Researcher: How does a binder grip a surface where flat tyrosine and tryptophan rings lie beside loops of small, polar residues? It has to cover the rings while satisfying the nearby hydrogen-bonding groups. The target is the MATH domain of the TNF receptor-associated factor family protein DDB_G0290971 from Dictyostelium discoideum, and the binder is a nanobody.

Target sequence: KNSIIFATFSTHKLKRVNEGISTVPLDVGNNKFKLTLYPNGYDESNKGNISAYLYRVSINEPAVKVSFTFVFNNQDSRKNRTYRIQEYTFNGGATSGWGYPKTLKTVDVDSANGWLTDEDKLVIGLRI

Starting nanobody: EVQLVESGGGLVQPGGSLRLSCAASGRTSRLEVVGWFRQAPGKGRELVASINVNFGWTYYPDSVEGRFTISRDNAKRMVYLQMNSLRAEDTAVYYCAAIRRFSESNTYEYWGQGTQVTVSS

Computed backbone of the complex, before any changes:
């Protein structure tokens, strides 16, 4: 299936390294996932970049291999940025994640560059 | 680079309680998940609780139904397993184990040496 799930994030208050914000659980078939952003990076080596990770939270199920894409939406859709993960296995019995340590630069995420909605939200699509 | 040490095991009567501690040392900022496993003689290891140490998300299998509680104290680099209403079948060596943040394998890579819990009258 080629469905896409959209989530919105208020990122302007999360200025410290390793400060993350997660969605509510997102249903994908029989699995549940959470999309987590670290607007200023998940550690010091990624400071100044938005880190984006997908966590599998339905861990009582068999391991699942998925490909997934983060779509960072711009007001001008021609400027959308995509970040694809190919064939990653989420094992059962743990709530851990995989993704991109660096996506957009934190300083670039503003209304002037088209990354924020009229409500100052960053919109991320998850295609899985 | 990460070391895990369990403590708090011992002998306890059926119906009793015990609190296990897992002390983490080294580069603990690299950890994402800490889990407690147990292994009775002649049996495989069994996950009995896990916690995402960064977000506090917990998981418990049905076998410990409301009896076990995992918790964390990140300032002290500790993870705890509170075990209540203990039964003879809870007798096992209990291991603390951890998954590294954003590990490609997504598996428990760090293991403690274990602490014995014996539930017997």

Modeller: Every structure here is computed, and every gain, loss or lack of change is an estimate rather than a measurement. Numbering is sequential along each chain, with no antibody scheme. Mutations are always in the binder, and each design is compared with its parent, the best design so far.

Researcher: What does Phe102 to Val do in CDR3?

Modeller: Predicted affinity decreases sharply. Phe102 nestles among the target's Tyr38, Tyr42, Tyr53 and Trp98, and valine is probably too short to reach across these rings. The variant has no reliable placement on the target.

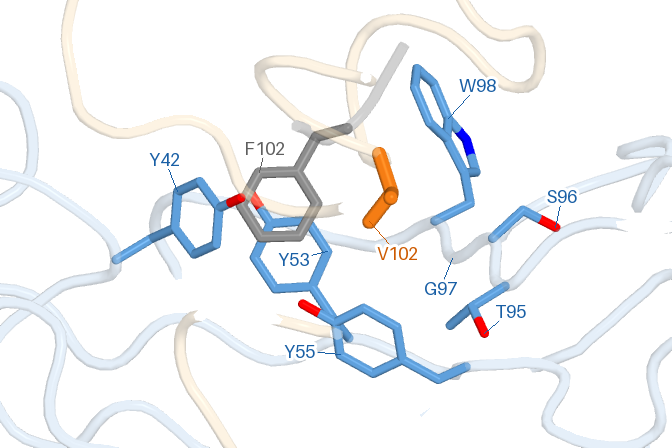
Phe102 to Val near target Tyr42, Tyr53 and Trp98, with the old side chain gray, the new one orange and target residues blue. In every panel, a dashed line is a polar contact in that particular model; the text counts only contacts that most of the models share.

Researcher: What about Glu32 to Ile in CDR1 with Ser103 to Asp in CDR3?

Modeller: The pair is predicted to be very harmful. Glu32 lies against target Tyr55 and Ser96 and hydrogen bonds to that tyrosine, which an isoleucine side chain cannot do. Ser103 bonds to target Tyr88 through its backbone. The new pose is uncertain, and neither mutation can be singled out.

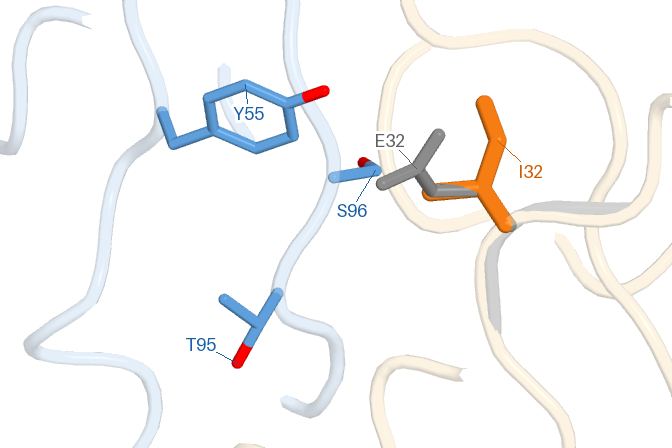
Glu32 to Ile, overlaid on the parent's pose, beside target Tyr55, Thr95 and Ser96.

Researcher: And Phe102 to Tyr together with Ser103 to Phe?

Modeller: Computed binding goes far down, and no dependable pose emerges. A hydroxyl enters the target's aromatic cluster, while a large ring replaces the serine beside target Tyr88. Either could cause crowding.

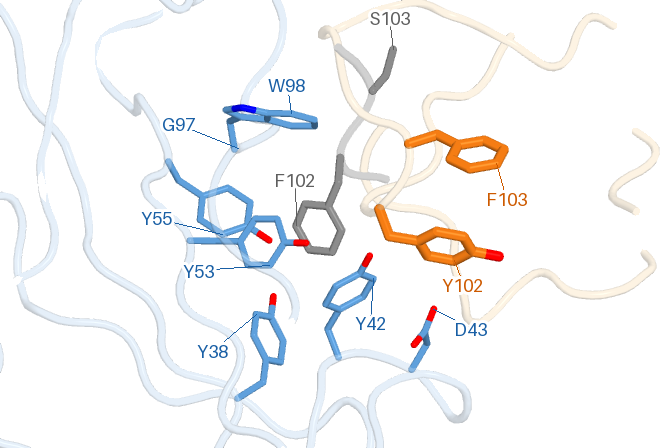
Phe102 to Tyr and Ser103 to Phe, with target Tyr38, Tyr42, Tyr53 and Trp98.

Researcher: How does CDR3 take Phe102 to Asp, Glu104 to Leu and Thr107 to Phe?

Modeller: The modelled interface deteriorates severely. In the parent, Phe102 and Glu104 both touch target Trp98, while Thr107 only grazes target Asn91. Burying a charge among aromatic rings is a plausible cost, but three mutations and an unresolved pose leave the cause open.

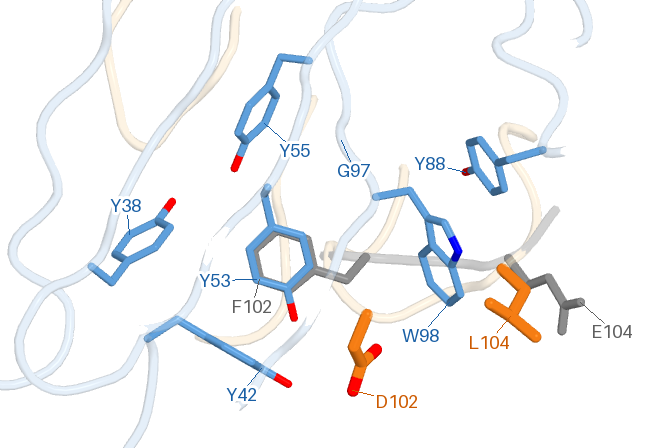
Phe102 to Asp and Glu104 to Leu, overlaid on the parent's pose, near target Tyr53, Tyr88 and Trp98.

Researcher: What happens with Arg101 to Lys in CDR3?

Modeller: This design is predicted to bind worse. Arg101 hydrogen bonds to target Asn18 and the backbone of Tyr42, and rests against that tyrosine. Lysine has no settled position, but since it keeps the charge, arginine's flat, branched tip may be what matters.

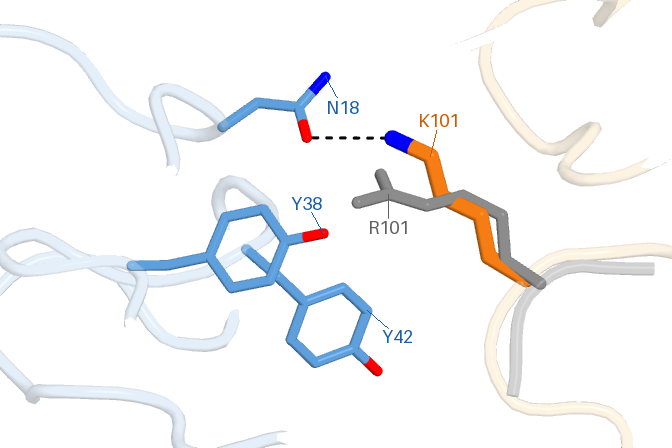
Arg101 to Lys beside target Asn18, Tyr38 and Tyr42.

Researcher: And Tyr108 to Ile, further along that loop?

Modeller: It is predicted to be strongly harmful. Tyr108 hydrogen bonds to the backbone of target Gly93. Isoleucine lacks both the reach and the hydroxyl, which may be why the binder cannot be placed with confidence.

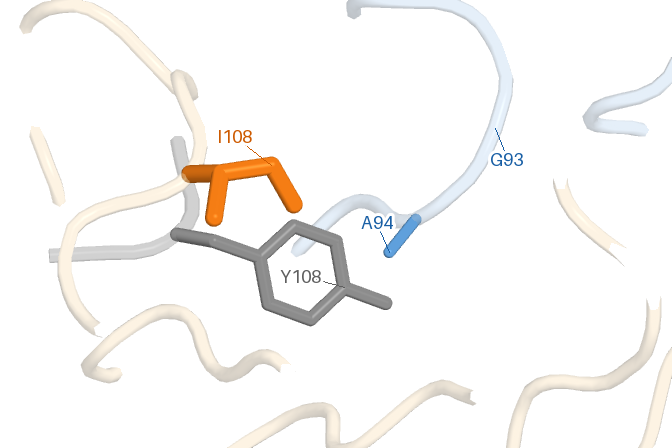
Tyr108 to Ile near target Gly93 and Ala94.

Researcher: In CDR2, what does Phe55 to Gln do?

Modeller: Computed binding goes down steeply. The binder's Phe55 covers Thr36, Tyr38 and Tyr55 on the target's strands. A polar amide probably suits that patch poorly, though the pose is too uncertain to show it.

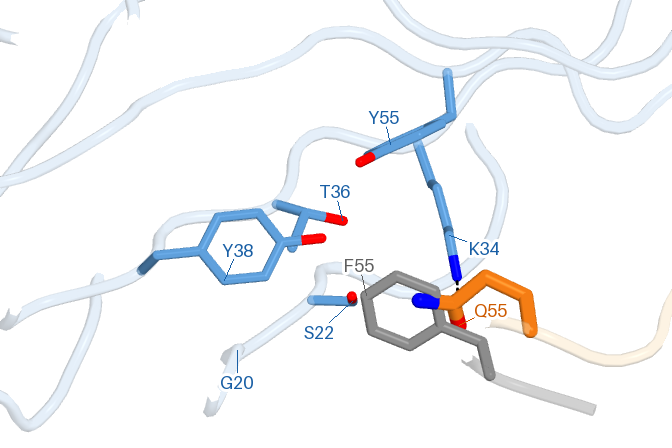
Phe55 to Gln with target Thr36, Tyr38 and Tyr55.

Researcher: How about Val33 to Ser in CDR1 with Glu104 to Pro in CDR3?

Modeller: Predicted affinity increases, and this design becomes the parent. Val33 merely touches target Thr95 and Ser96, whereas Ser33 hydrogen bonds to both the side chain and backbone of Thr95. The binder's Asn52 switches from that threonine's backbone to its side chain. Pro104 keeps the contact with target Trp98 and may stiffen CDR3. Either mutation, or both, could supply the gain.

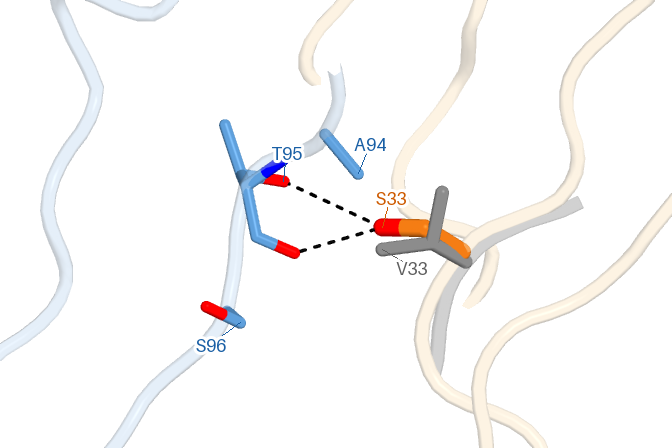
Val33 to Ser beside target Ala94, Thr95 and Ser96.

Researcher: What about Phe55 to Leu on that parent?

Modeller: The modelled interface improves, so Leu55 is carried forward. Leucine gives up a contact with target Gly20 but still covers Thr36, Tyr38 and Tyr55, so a ring appears unnecessary. Elsewhere, the binder's Arg101 regains its hold on target Tyr42, while its Asn106 loses a backbone bond to target Asn91. The smaller side chain may let the loops settle differently.

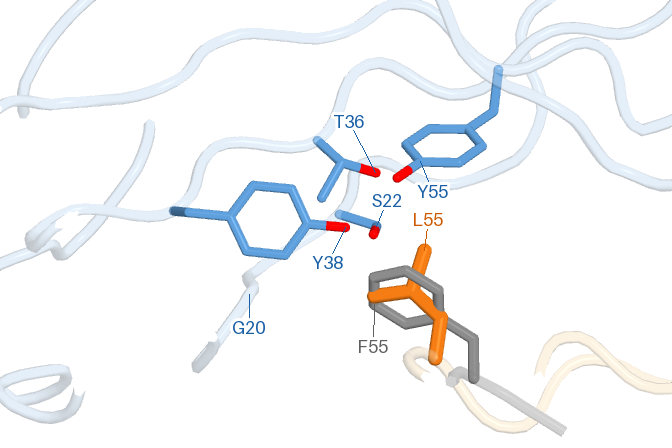
Phe55 to Leu with target Gly20, Thr36, Tyr38 and Tyr55.

Researcher: What does Asn106 to Trp do in CDR3?

Modeller: The design is predicted to bind much worse. In this parent, Asn106 hydrogen bonds to target Tyr88, Asn91 and the backbones of Thr89 and Asn91. Tryptophan keeps the Tyr88 bond but otherwise engages target Thr95, Ser96 and Gly97. The binder's Ser33 and Asn52 each lose a bond to Thr95, suggesting that the bulky ring disturbs the polar network around this target loop.

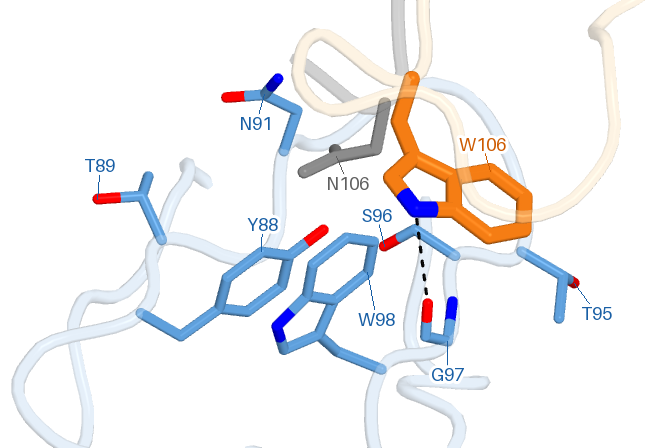
Asn106 to Trp among target Tyr88, Asn91, Thr95, Ser96 and Gly97.

Researcher: And Ile99 to Trp, Arg101 to Met and Asn106 to Ile, all in CDR3?

Modeller: Predicted affinity decreases greatly, with no trustworthy pose. The mutations add bulk where Ile99 touches target Ala94 and remove the hydrogen-bonding side chains of Arg101 and Asn106. Their separate costs are unknown.

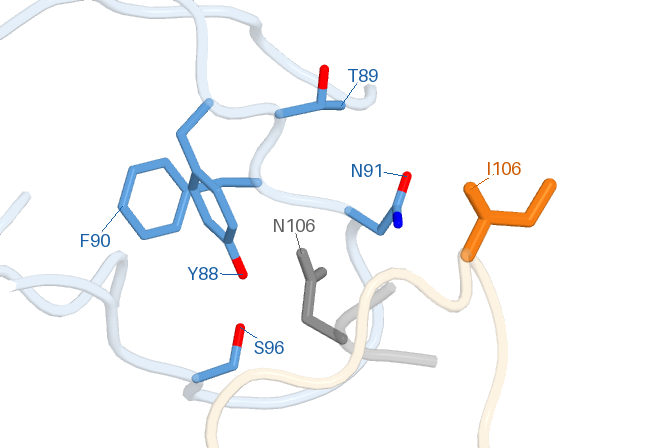
Asn106 to Ile, overlaid on the parent's pose, near target Tyr88, Thr89 and Asn91.

Researcher: What about Asn54 to Thr in CDR2 with Asn106 to Asp?

Modeller: Together they are predicted to be very harmful. Binder position 54 only brushes target Asn18, before and after. Asp106 bonds to target Thr95 and the backbone of Asn91, but loses Tyr88, Thr89 and the Asn91 side chain. Aspartate lacks asparagine's hydrogen-bond donor, a likely explanation, although the threonine may contribute.

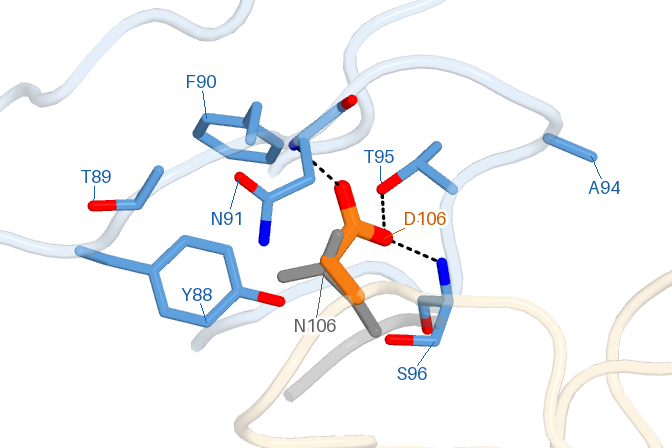
Asn106 to Asp with target Tyr88, Thr89, Asn91 and Thr95.

Researcher: How does Leu55 to Ile compare?

Modeller: Computed binding goes down heavily, and the placement becomes unreliable. Isoleucine is similarly nonpolar but branches next to the backbone, unlike leucine or phenylalanine. That shape may fit poorly against target Thr36, Tyr38 and Tyr55, or strain CDR2.

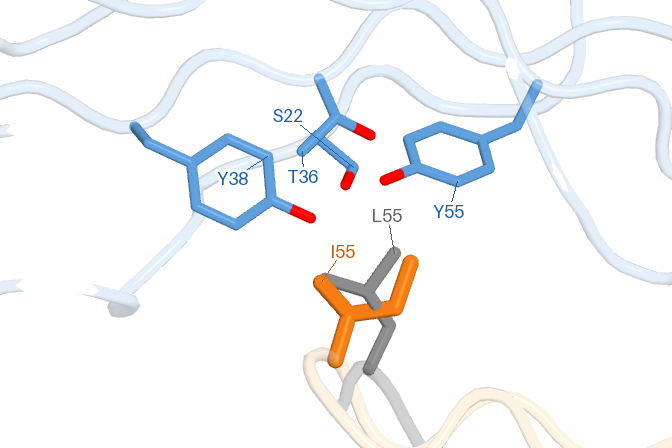
Leu55 to Ile near target Ser22, Thr36, Tyr38 and Tyr55.

Researcher: What if Asn52 to Tyr in CDR2 joins Arg101 to Tyr and Asn106 to Tyr?

Modeller: The modelled interface deteriorates drastically. The parent uses these residues for hydrogen bonds to target Thr95, Asn18 and Asn91, respectively, among others. Tyrosine's rigid ring would put its hydroxyl somewhere else, but without a credible pose no single mutation can be blamed.

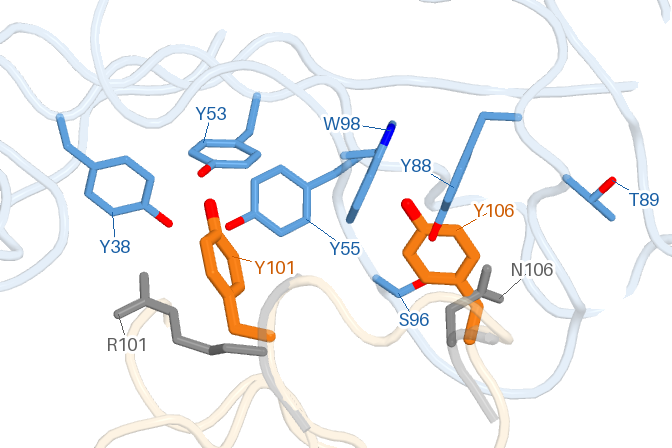
Asn106 to Tyr and Arg101 to Tyr, overlaid on the parent's pose, near target Tyr38, Tyr88 and Trp98.

Researcher: And Phe102 to Leu alone?

Modeller: It is predicted to bind worse. Leucine still reaches target Tyr42, Tyr53 and Trp98 but loses Gly97, and the binder's Leu55 slips off target Tyr38. A flat ring probably fills this cluster better than a branched chain.

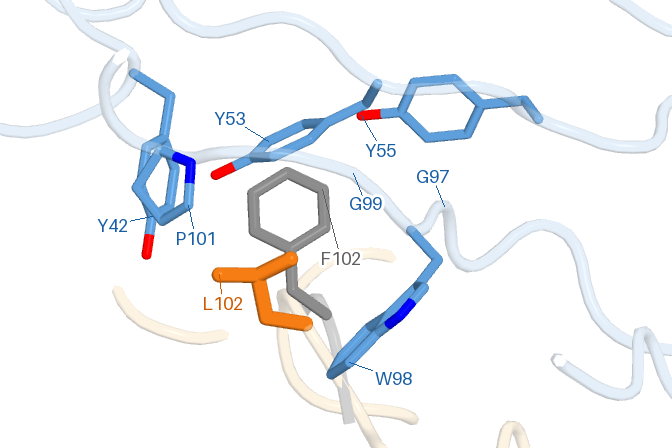
Phe102 to Leu among target Tyr42, Tyr53, Gly97 and Trp98.

Researcher: What about Arg30 to Ile in CDR1, Tyr59 to Phe in CDR2 and Phe102 to His?

Modeller: The combination is predicted to be helpful and is kept. His102 gives up target Tyr42 and Gly97, but stays against Tyr53 and Trp98, reaches Pro101 and adds a hydrogen bond to Tyr53. The binder's Phe59 keeps target Ile59 and trades Asn60 for Val57 and Thr95, a less polar setting. Binder position 30 makes no lasting contact either way. Histidine's flat, polar ring looks well matched, but its share of the gain is not isolated.

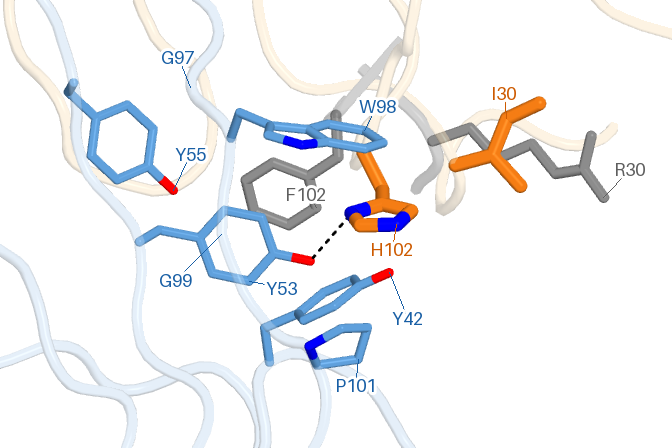
Phe102 to His and Arg30 to Ile, with target Tyr53, Trp98 and Pro101.

Researcher: Which design comes out best overall?

Modeller: That last one, which is predicted to bind far better than the start, with a confidently modelled interface. It carries Arg30 to Ile, Val33 to Ser, Phe55 to Leu, Tyr59 to Phe, Phe102 to His and Glu104 to Pro.

Final nanobody: EVQLVESGGGLVQPGGSLRLSCAASGRTSILESVGWFRQAPGKGRELVASINVNLGWTFYPDSVEGRFTISRDNAKRMVYLQMNSLRAEDTAVYYCAAIRRHSPSNTYEYWGQGTQVTVSS

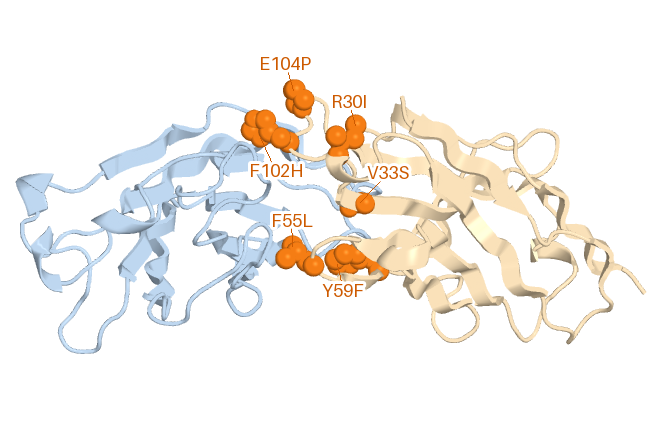
The final complex, with the target pale blue, the binder pale orange and side chains that differ from the start as orange spheres.

Researcher: So what does this target want from a binder?

Modeller: The predictions favor a flat ring at binder position 102, histidine or phenylalanine, against target Tyr53 and Trp98. At binder position 55 they favor leucine, ahead of phenylalanine, over target Tyr38 and Tyr55. Around these, they favor keeping Arg101 for target Asn18 and Tyr42, Asn106 for target Asn91, and Tyr108 for the backbone of target Gly93.

With support only from combined mutations, they also favor Ser33 for bonding to target Thr95, Pro104 against target Trp98, Phe59 by target Val57 and Ile59, and keeping Glu32 for target Tyr55.

They disfavor valine or leucine at binder position 102, glutamine or isoleucine at 55, and bulky or nonpolar replacements for the hydrogen-bonding side chains. Even close substitutes, such as lysine for Arg101, lower predicted affinity, so shape appears to count alongside charge and polarity.